Designing a minibinder for the Rap1a immunity protein domain-containing protein from Enterobacterales

Target sequence: MKKFDVLIIAFGFISHFAYSNDLSASDEAAVEVGQFLSMPGVAVELGAVPGHEGAIAPLMLGAARKFNDQAKAHGVNCEQAGQTYGSLMSKMNDENPTPHGGILVRLLSAYQLADCKERI

Starting binder: PLSWEEVVERFERALRILRAIIKVYARLVRRGVSQEFLQRFERWVAEVLQLDDIDEEAARRRLREFEEAARRQ

Predicted complex (target, then binder):
Amino acid sequence: MKKFDVLIIAFGFISHFAYSNDLSASDEAAVEVGQFLSMPGVAVELGAVPGHEGAIAPLMLGAARKFNDQAKAHGVNCEQAGQTYGSLMSKMNDENPTPHGGILVRLLSAYQLADCKERI
Amino acid sequence: PLSWEEVVERFERALRILRAIIKVYARLVRRGVSQEFLQRFERWVAEVLQLDDIDEEAARRRLREFEEAARRQ
């Protein structure tokens, strides 16, 4: 991923919502991540400044997609990839716990799994 | 080709650096650096996160350099 292309995907999701009755599971999960990180105080727990939260969701969603690209390249199935992703994200939260970190891990893991199933 | 275990280790390093990037970005914003400065930071972020394996020491040094440069703005 060369740039903050994840921001384009979040913007494209808004457009998709406007033009379609049919959201993919990964699109729905991405909306949930973005909405959760937009709640007051949630992104700030990660260090974000209020009013500048918009960059965080694209970065995290993009990281999940890159992880899935690597899983595909290595023939790793989505069940195994999901278990590994969830363990790593939980480990990261345990090292720097935040009040909303567990929910965020769960939402990002749901996105990672849905994206994996759709693209791998 | 890399083993899956090596891919996982590289991803863990990327996550650690992503966490650091978020915190530095916030500090730059709070300091009120120019939009041009933020764009330079964002370009570097895009470059480093695209790497197949992030050199953590180099990335953290670069983050410190951005913060030091911000103090001189």

The structures and all effects on binding are a prediction model's best guesses, and none has been measured.

The first variant is R16L/I22W, both in the binder's first helix, where R16 rests on target M92 and I22 on target L46 and I56. It scores below the starting design. L16 still touches M92, but W22 trades L46 for target A55 and L59, and binder R19 loses its salt bridge to target E95. The indole may be too bulky here, though either mutation could be responsible.

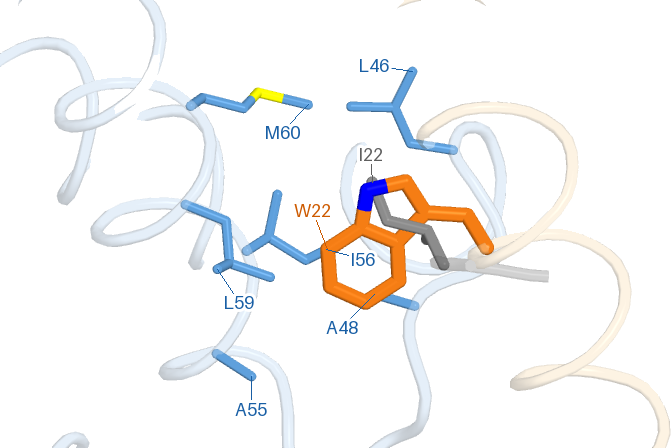
I22W beside target L46, A55, I56 and L59, with the old side chain gray, the new one orange and target residues blue. Throughout, dashed lines are the polar contacts of just the one model drawn; only those that persist from model to model count as bonds in the text.

W4I replaces a first-helix tryptophan that lies against target F67, Q70, A71, H74, V76 and T84. This variant scores far below the start. I4 reaches only V76, and binder V8, R16 and R19 also lose contacts, suggesting that the helix sits differently.

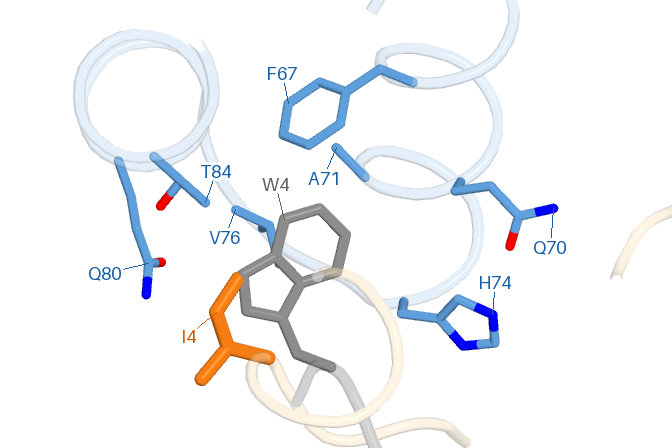
W4I among target F67, Q70, H74, V76 and T84.

L49P/L51I alters the binder's second helix and the following loop, where both leucines make backbone hydrogen bonds to target K66. In silico, it underperforms the start. P49 only grazes K66, and I51 has no lasting contact. Proline may distort the helix end that presents these backbone groups, but its effect is not isolated.

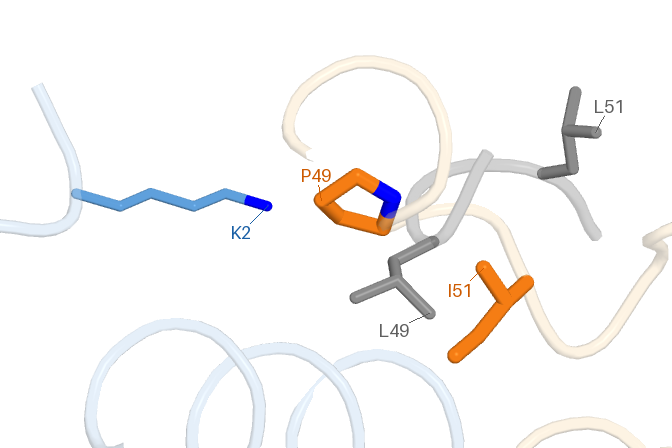
L49P/L51I near target K2, with the old binder overlaid on the new pose.

R16D reverses the charge of the binder residue lying on target M92, and scores below the start. The aspartate gives up that packing and sits near target E95, so a shorter reach and charge repulsion are both plausible causes.

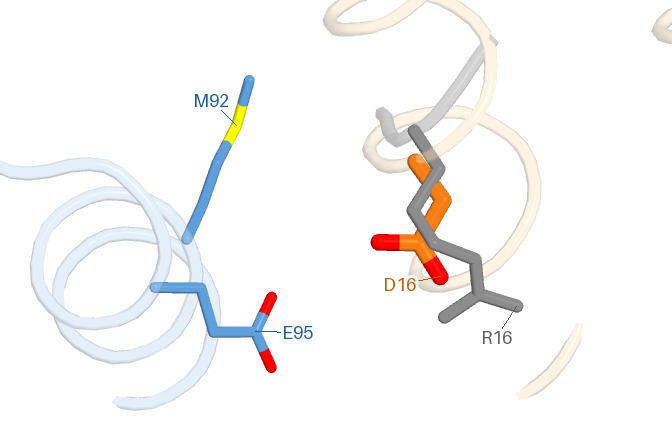
R16D with target M92 and E95.

W4L/A46Q changes the tryptophan spanning the patch around target F67, along with a second-helix alanine that brushes target M1. The pair underperforms the start by a wide margin in silico. L4 contacts only target H74, through packing and a backbone hydrogen bond, while Q46 finds no steady partner. Binder V8, R16 and R19 lose the same contacts as with W4I, which points to position 4 without proving it.

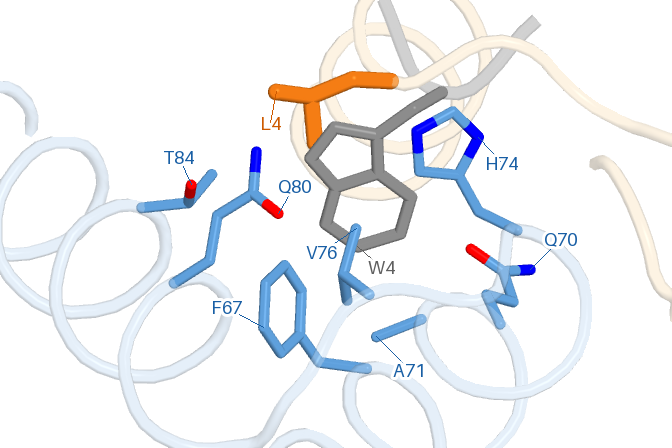
W4L among target F67, Q70, H74, V76 and T84.

A26G/V45A trims two binder residues: A26, which touches target A48, and V45 in the second helix, which has no regular target contact. It scores above the start and becomes the best design so far, so both mutations carry forward. G26 skims target G47 and V49, A45 still lacks a contact, and binder L49 now packs against target L59. Smaller side chains may let the helices settle closer, although neither mutation can take sole credit.

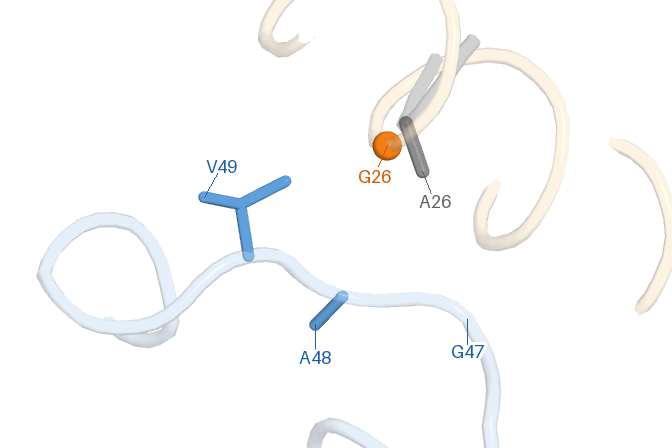
A26G beside target G47, A48 and V49.

Next is S3N/I22V. S3, in the binder's opening loop, only brushes target H74, whereas I22 sits on target L46 and I56. The variant scores about level with the best design so far and is not kept. Both new residues retain those contacts, and binder Y25 gains a hydrogen bond to target H52. Valine, branched and hydrophobic like isoleucine, seems sufficient here.

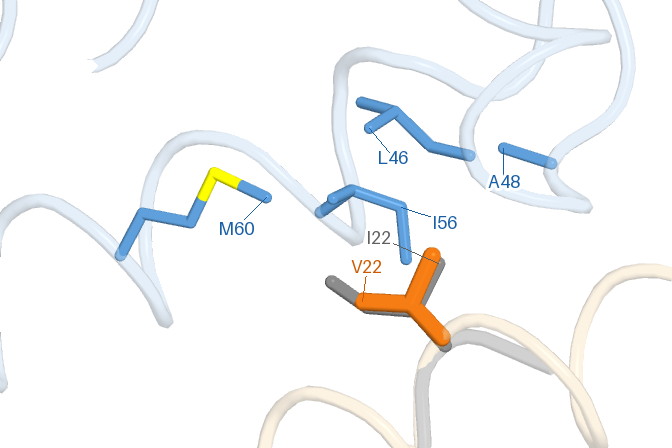
I22V with target L46, A48, I56 and M60.

V29S/I54L changes a first-helix valine touching target V49 and H52, plus a loop residue with no steady contact. Again the result is about even, and neither mutation is retained. S29 keeps both neighbors, and L54 stays unengaged. Binder A45 gains target L59, while target K66 gains a salt bridge to binder D52 and loses its bond to L49, changes that may offset each other.

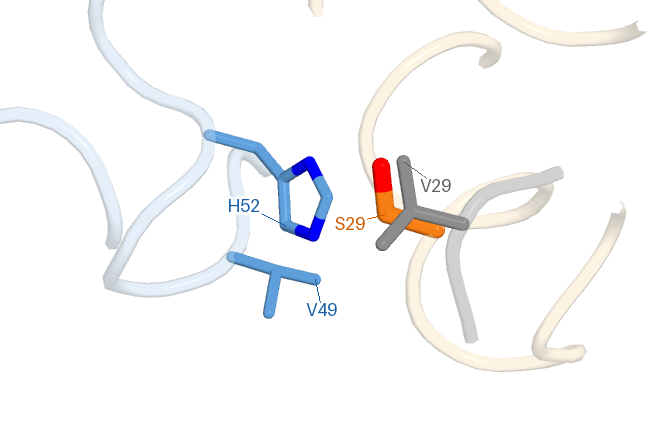
V29S against target V49 and H52.

D52R swaps the charge of a binder loop residue at the fringe of target K66 and Q70. It underperforms the best design so far in silico. R52 makes no stable contact, and binder L49 loses its backbone bond to K66. A positive charge is probably unwelcome near that lysine.

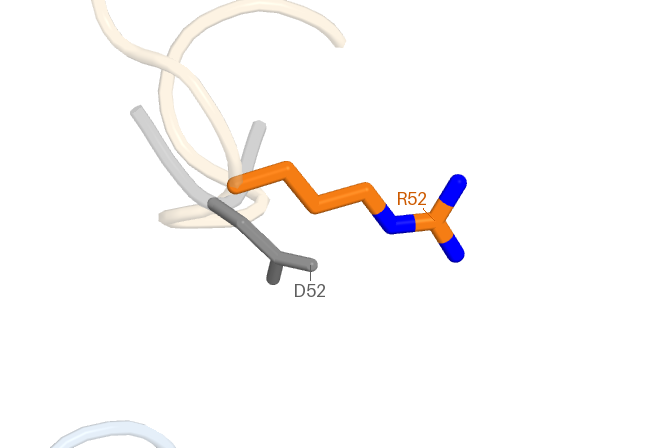
D52R with the old binder overlaid on the new pose and no target residue close enough to draw.

G26P puts proline where the binder's glycine skims target G47 and V49. It scores on a par with the best design so far, so glycine stays. P26 packs against G47, and binder I22 and Y25 gain target M60 and I56 respectively, but R30 loses its hydrogen bond to the G47 backbone. The extra packing may compensate for this loss and for proline's usual cost in a helix.

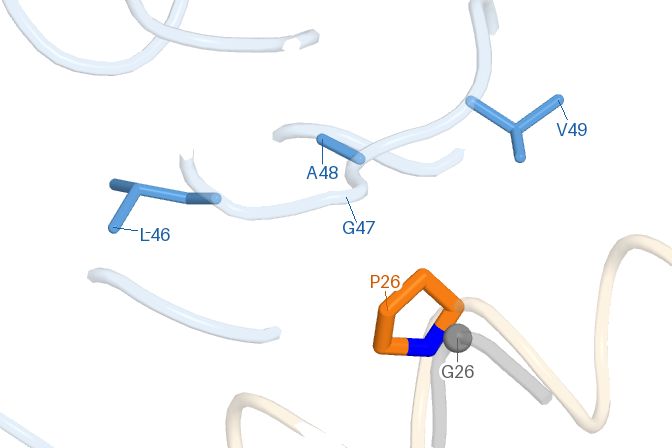
G26P beside target L46, G47, A48 and V49.

L2E/L51K puts charges on two binder loop residues that make backbone hydrogen bonds, L2 to target H74 and L51 to target K66. This scores below the best design so far. Both bonds survive, binder R10 gains one to target Q70, and Y25 comes off target A55. Lysine near K66 could be unfavorable, but the contacts offer no clear explanation.

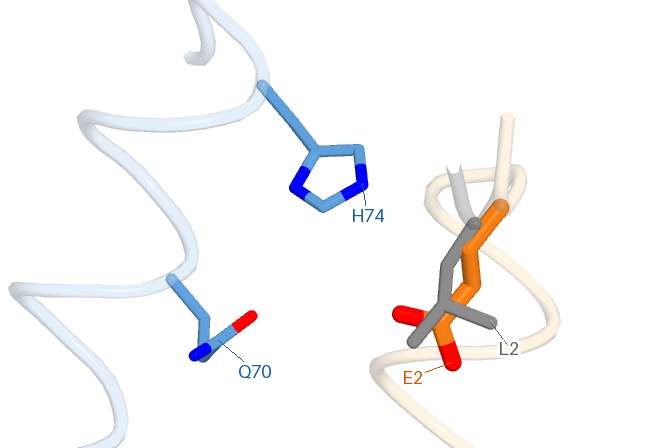
L2E with target Q70 and H74.

W4E puts an acid in place of the tryptophan covering target F67, H74 and their neighbors. It roughly matches the best design so far and is not adopted. E4 packs against H74 and makes a backbone bond to it, while binder L2 gains target Q70 and A73, and V7 gains F67. Those neighbors may cover for the missing ring. W4I and W4L/A46Q show no such compensation, though they also lack A26G/V45A.

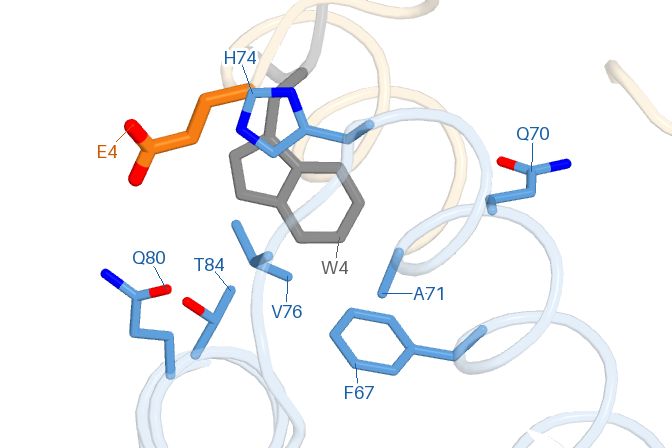
W4E among target F67, Q70, H74, V76 and T84.

E42L replaces a second-helix glutamate that hardly reaches target A55. It outperforms the best design so far in silico and is carried forward. L42 packs against A55, binder I22 adds target M60, and Y25 hydrogen-bonds to target H52. Leucine likely suits alanine's nonpolar surface better than a carboxylate, which is costly to remove from water.

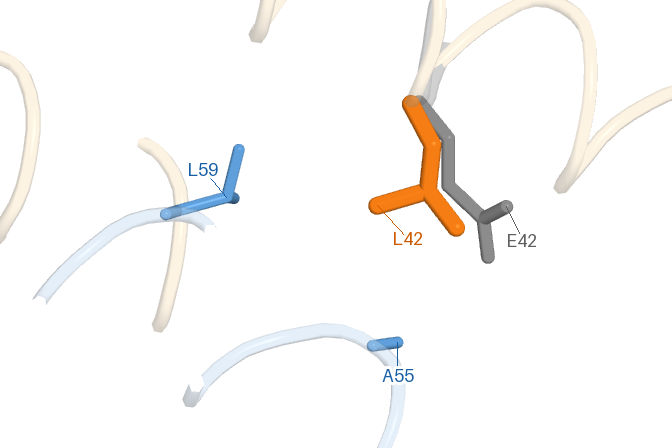
E42L beside target A55 and L59.

L18S changes a leucine midway along the first helix that rests on target L59 and M60. The variant scores far below the best design so far. S18 makes no lasting contact, and binder I22 and L49 also come away from M60 and L59 respectively. A small polar residue apparently leaves a gap in a hydrophobic cluster shared by both binder helices.

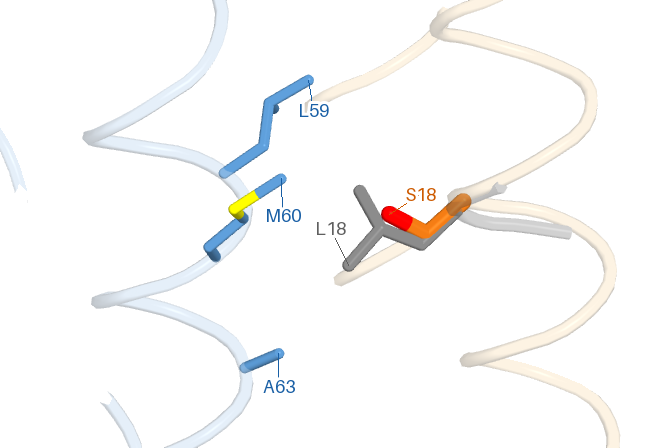
L18S facing target L59, M60 and A63.

In F11W/L51E, the original first-helix phenylalanine nestles among target A63, F67, Y85 and L88, and L51 bonds through its backbone to target K66. In silico, the pair underperforms the best design so far. E51 keeps its bond, but W11 loses A63, and binder W4 and E12 lose packing on target Q70 and K91 respectively. The larger ring may fit poorly, though losing L51 could also matter.

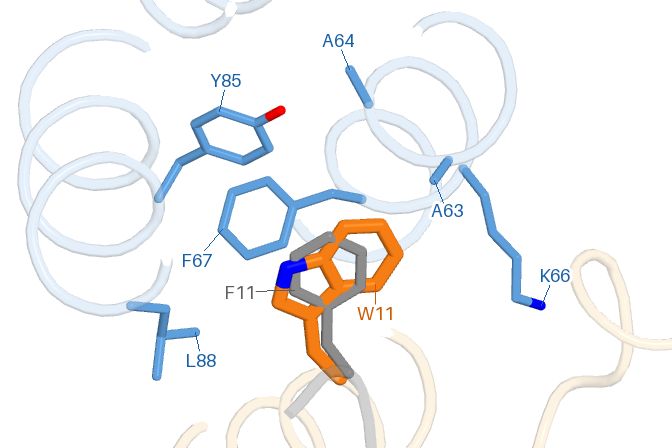
F11W among target A63, F67, Y85 and L88.

G26A restores alanine where the binder's glycine lightly touches target G47, A48 and V49. It scores about the same as the best design so far, and glycine is kept. Binder A26 and I22 both pack against A48, while I22 loses target M60 and R30 loses its bond to G47. Glycine therefore looks dispensable, hinting that V45A matters more in the earlier pair.

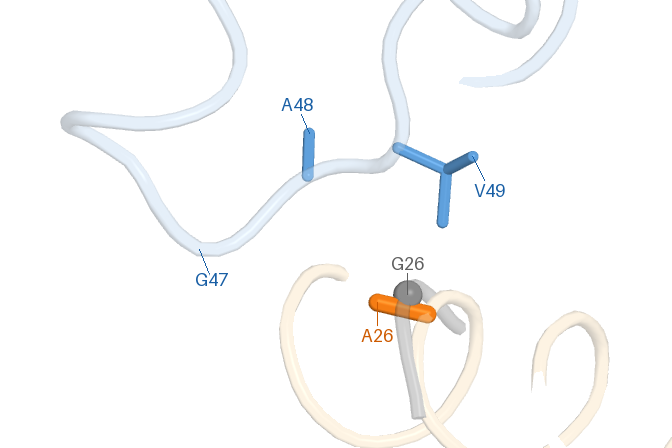
G26A beside target G47, A48 and V49.

The best design overall is A26G/V45A/E42L, which scores far above the start and has a confidently predicted interface.

Final sequence: PLSWEEVVERFERALRILRAIIKVYGRLVRRGVSQEFLQRFLRWAAEVLQLDDIDEEAARRRLREFEEAARRQ

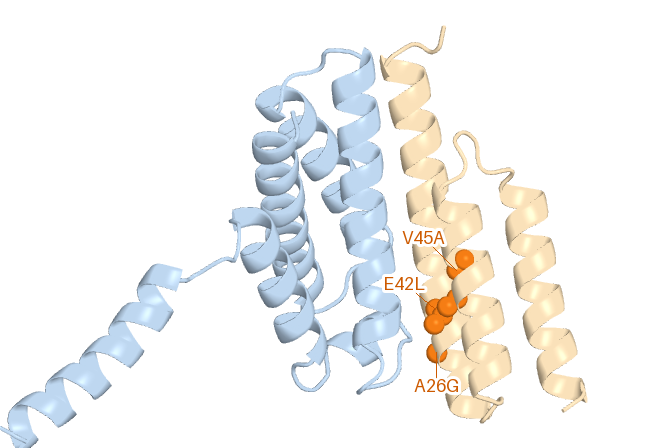
The final complex, with the target pale blue, the binder pale orange and the side chains that differ from the start as orange spheres.

Against this target, the predictions favor a hydrophobic face along the binder's first helix: leucine at 18 on target L59 and M60, phenylalanine at 11 by target F67 and Y85, and isoleucine or valine at 22. Tryptophan is the safest choice at 4, where isoleucine fares very poorly, although glutamate is tolerated with neighbors filling in. On the second helix, they favor leucine at 42 against target A55 and possibly a small residue at 45. Positions 26 and 29 appear permissive.

The predictions also favor leaving binder residues 49 to 52 intact around target K66, since every variant that replaces L51 scores lower, albeit always alongside another mutation. Avoid serine at 18, aspartate at 16 near target E95 and arginine at 52 near K66. Proline at 49 and tryptophan at 11 or 22 are also suspect, though each appears only in a pair.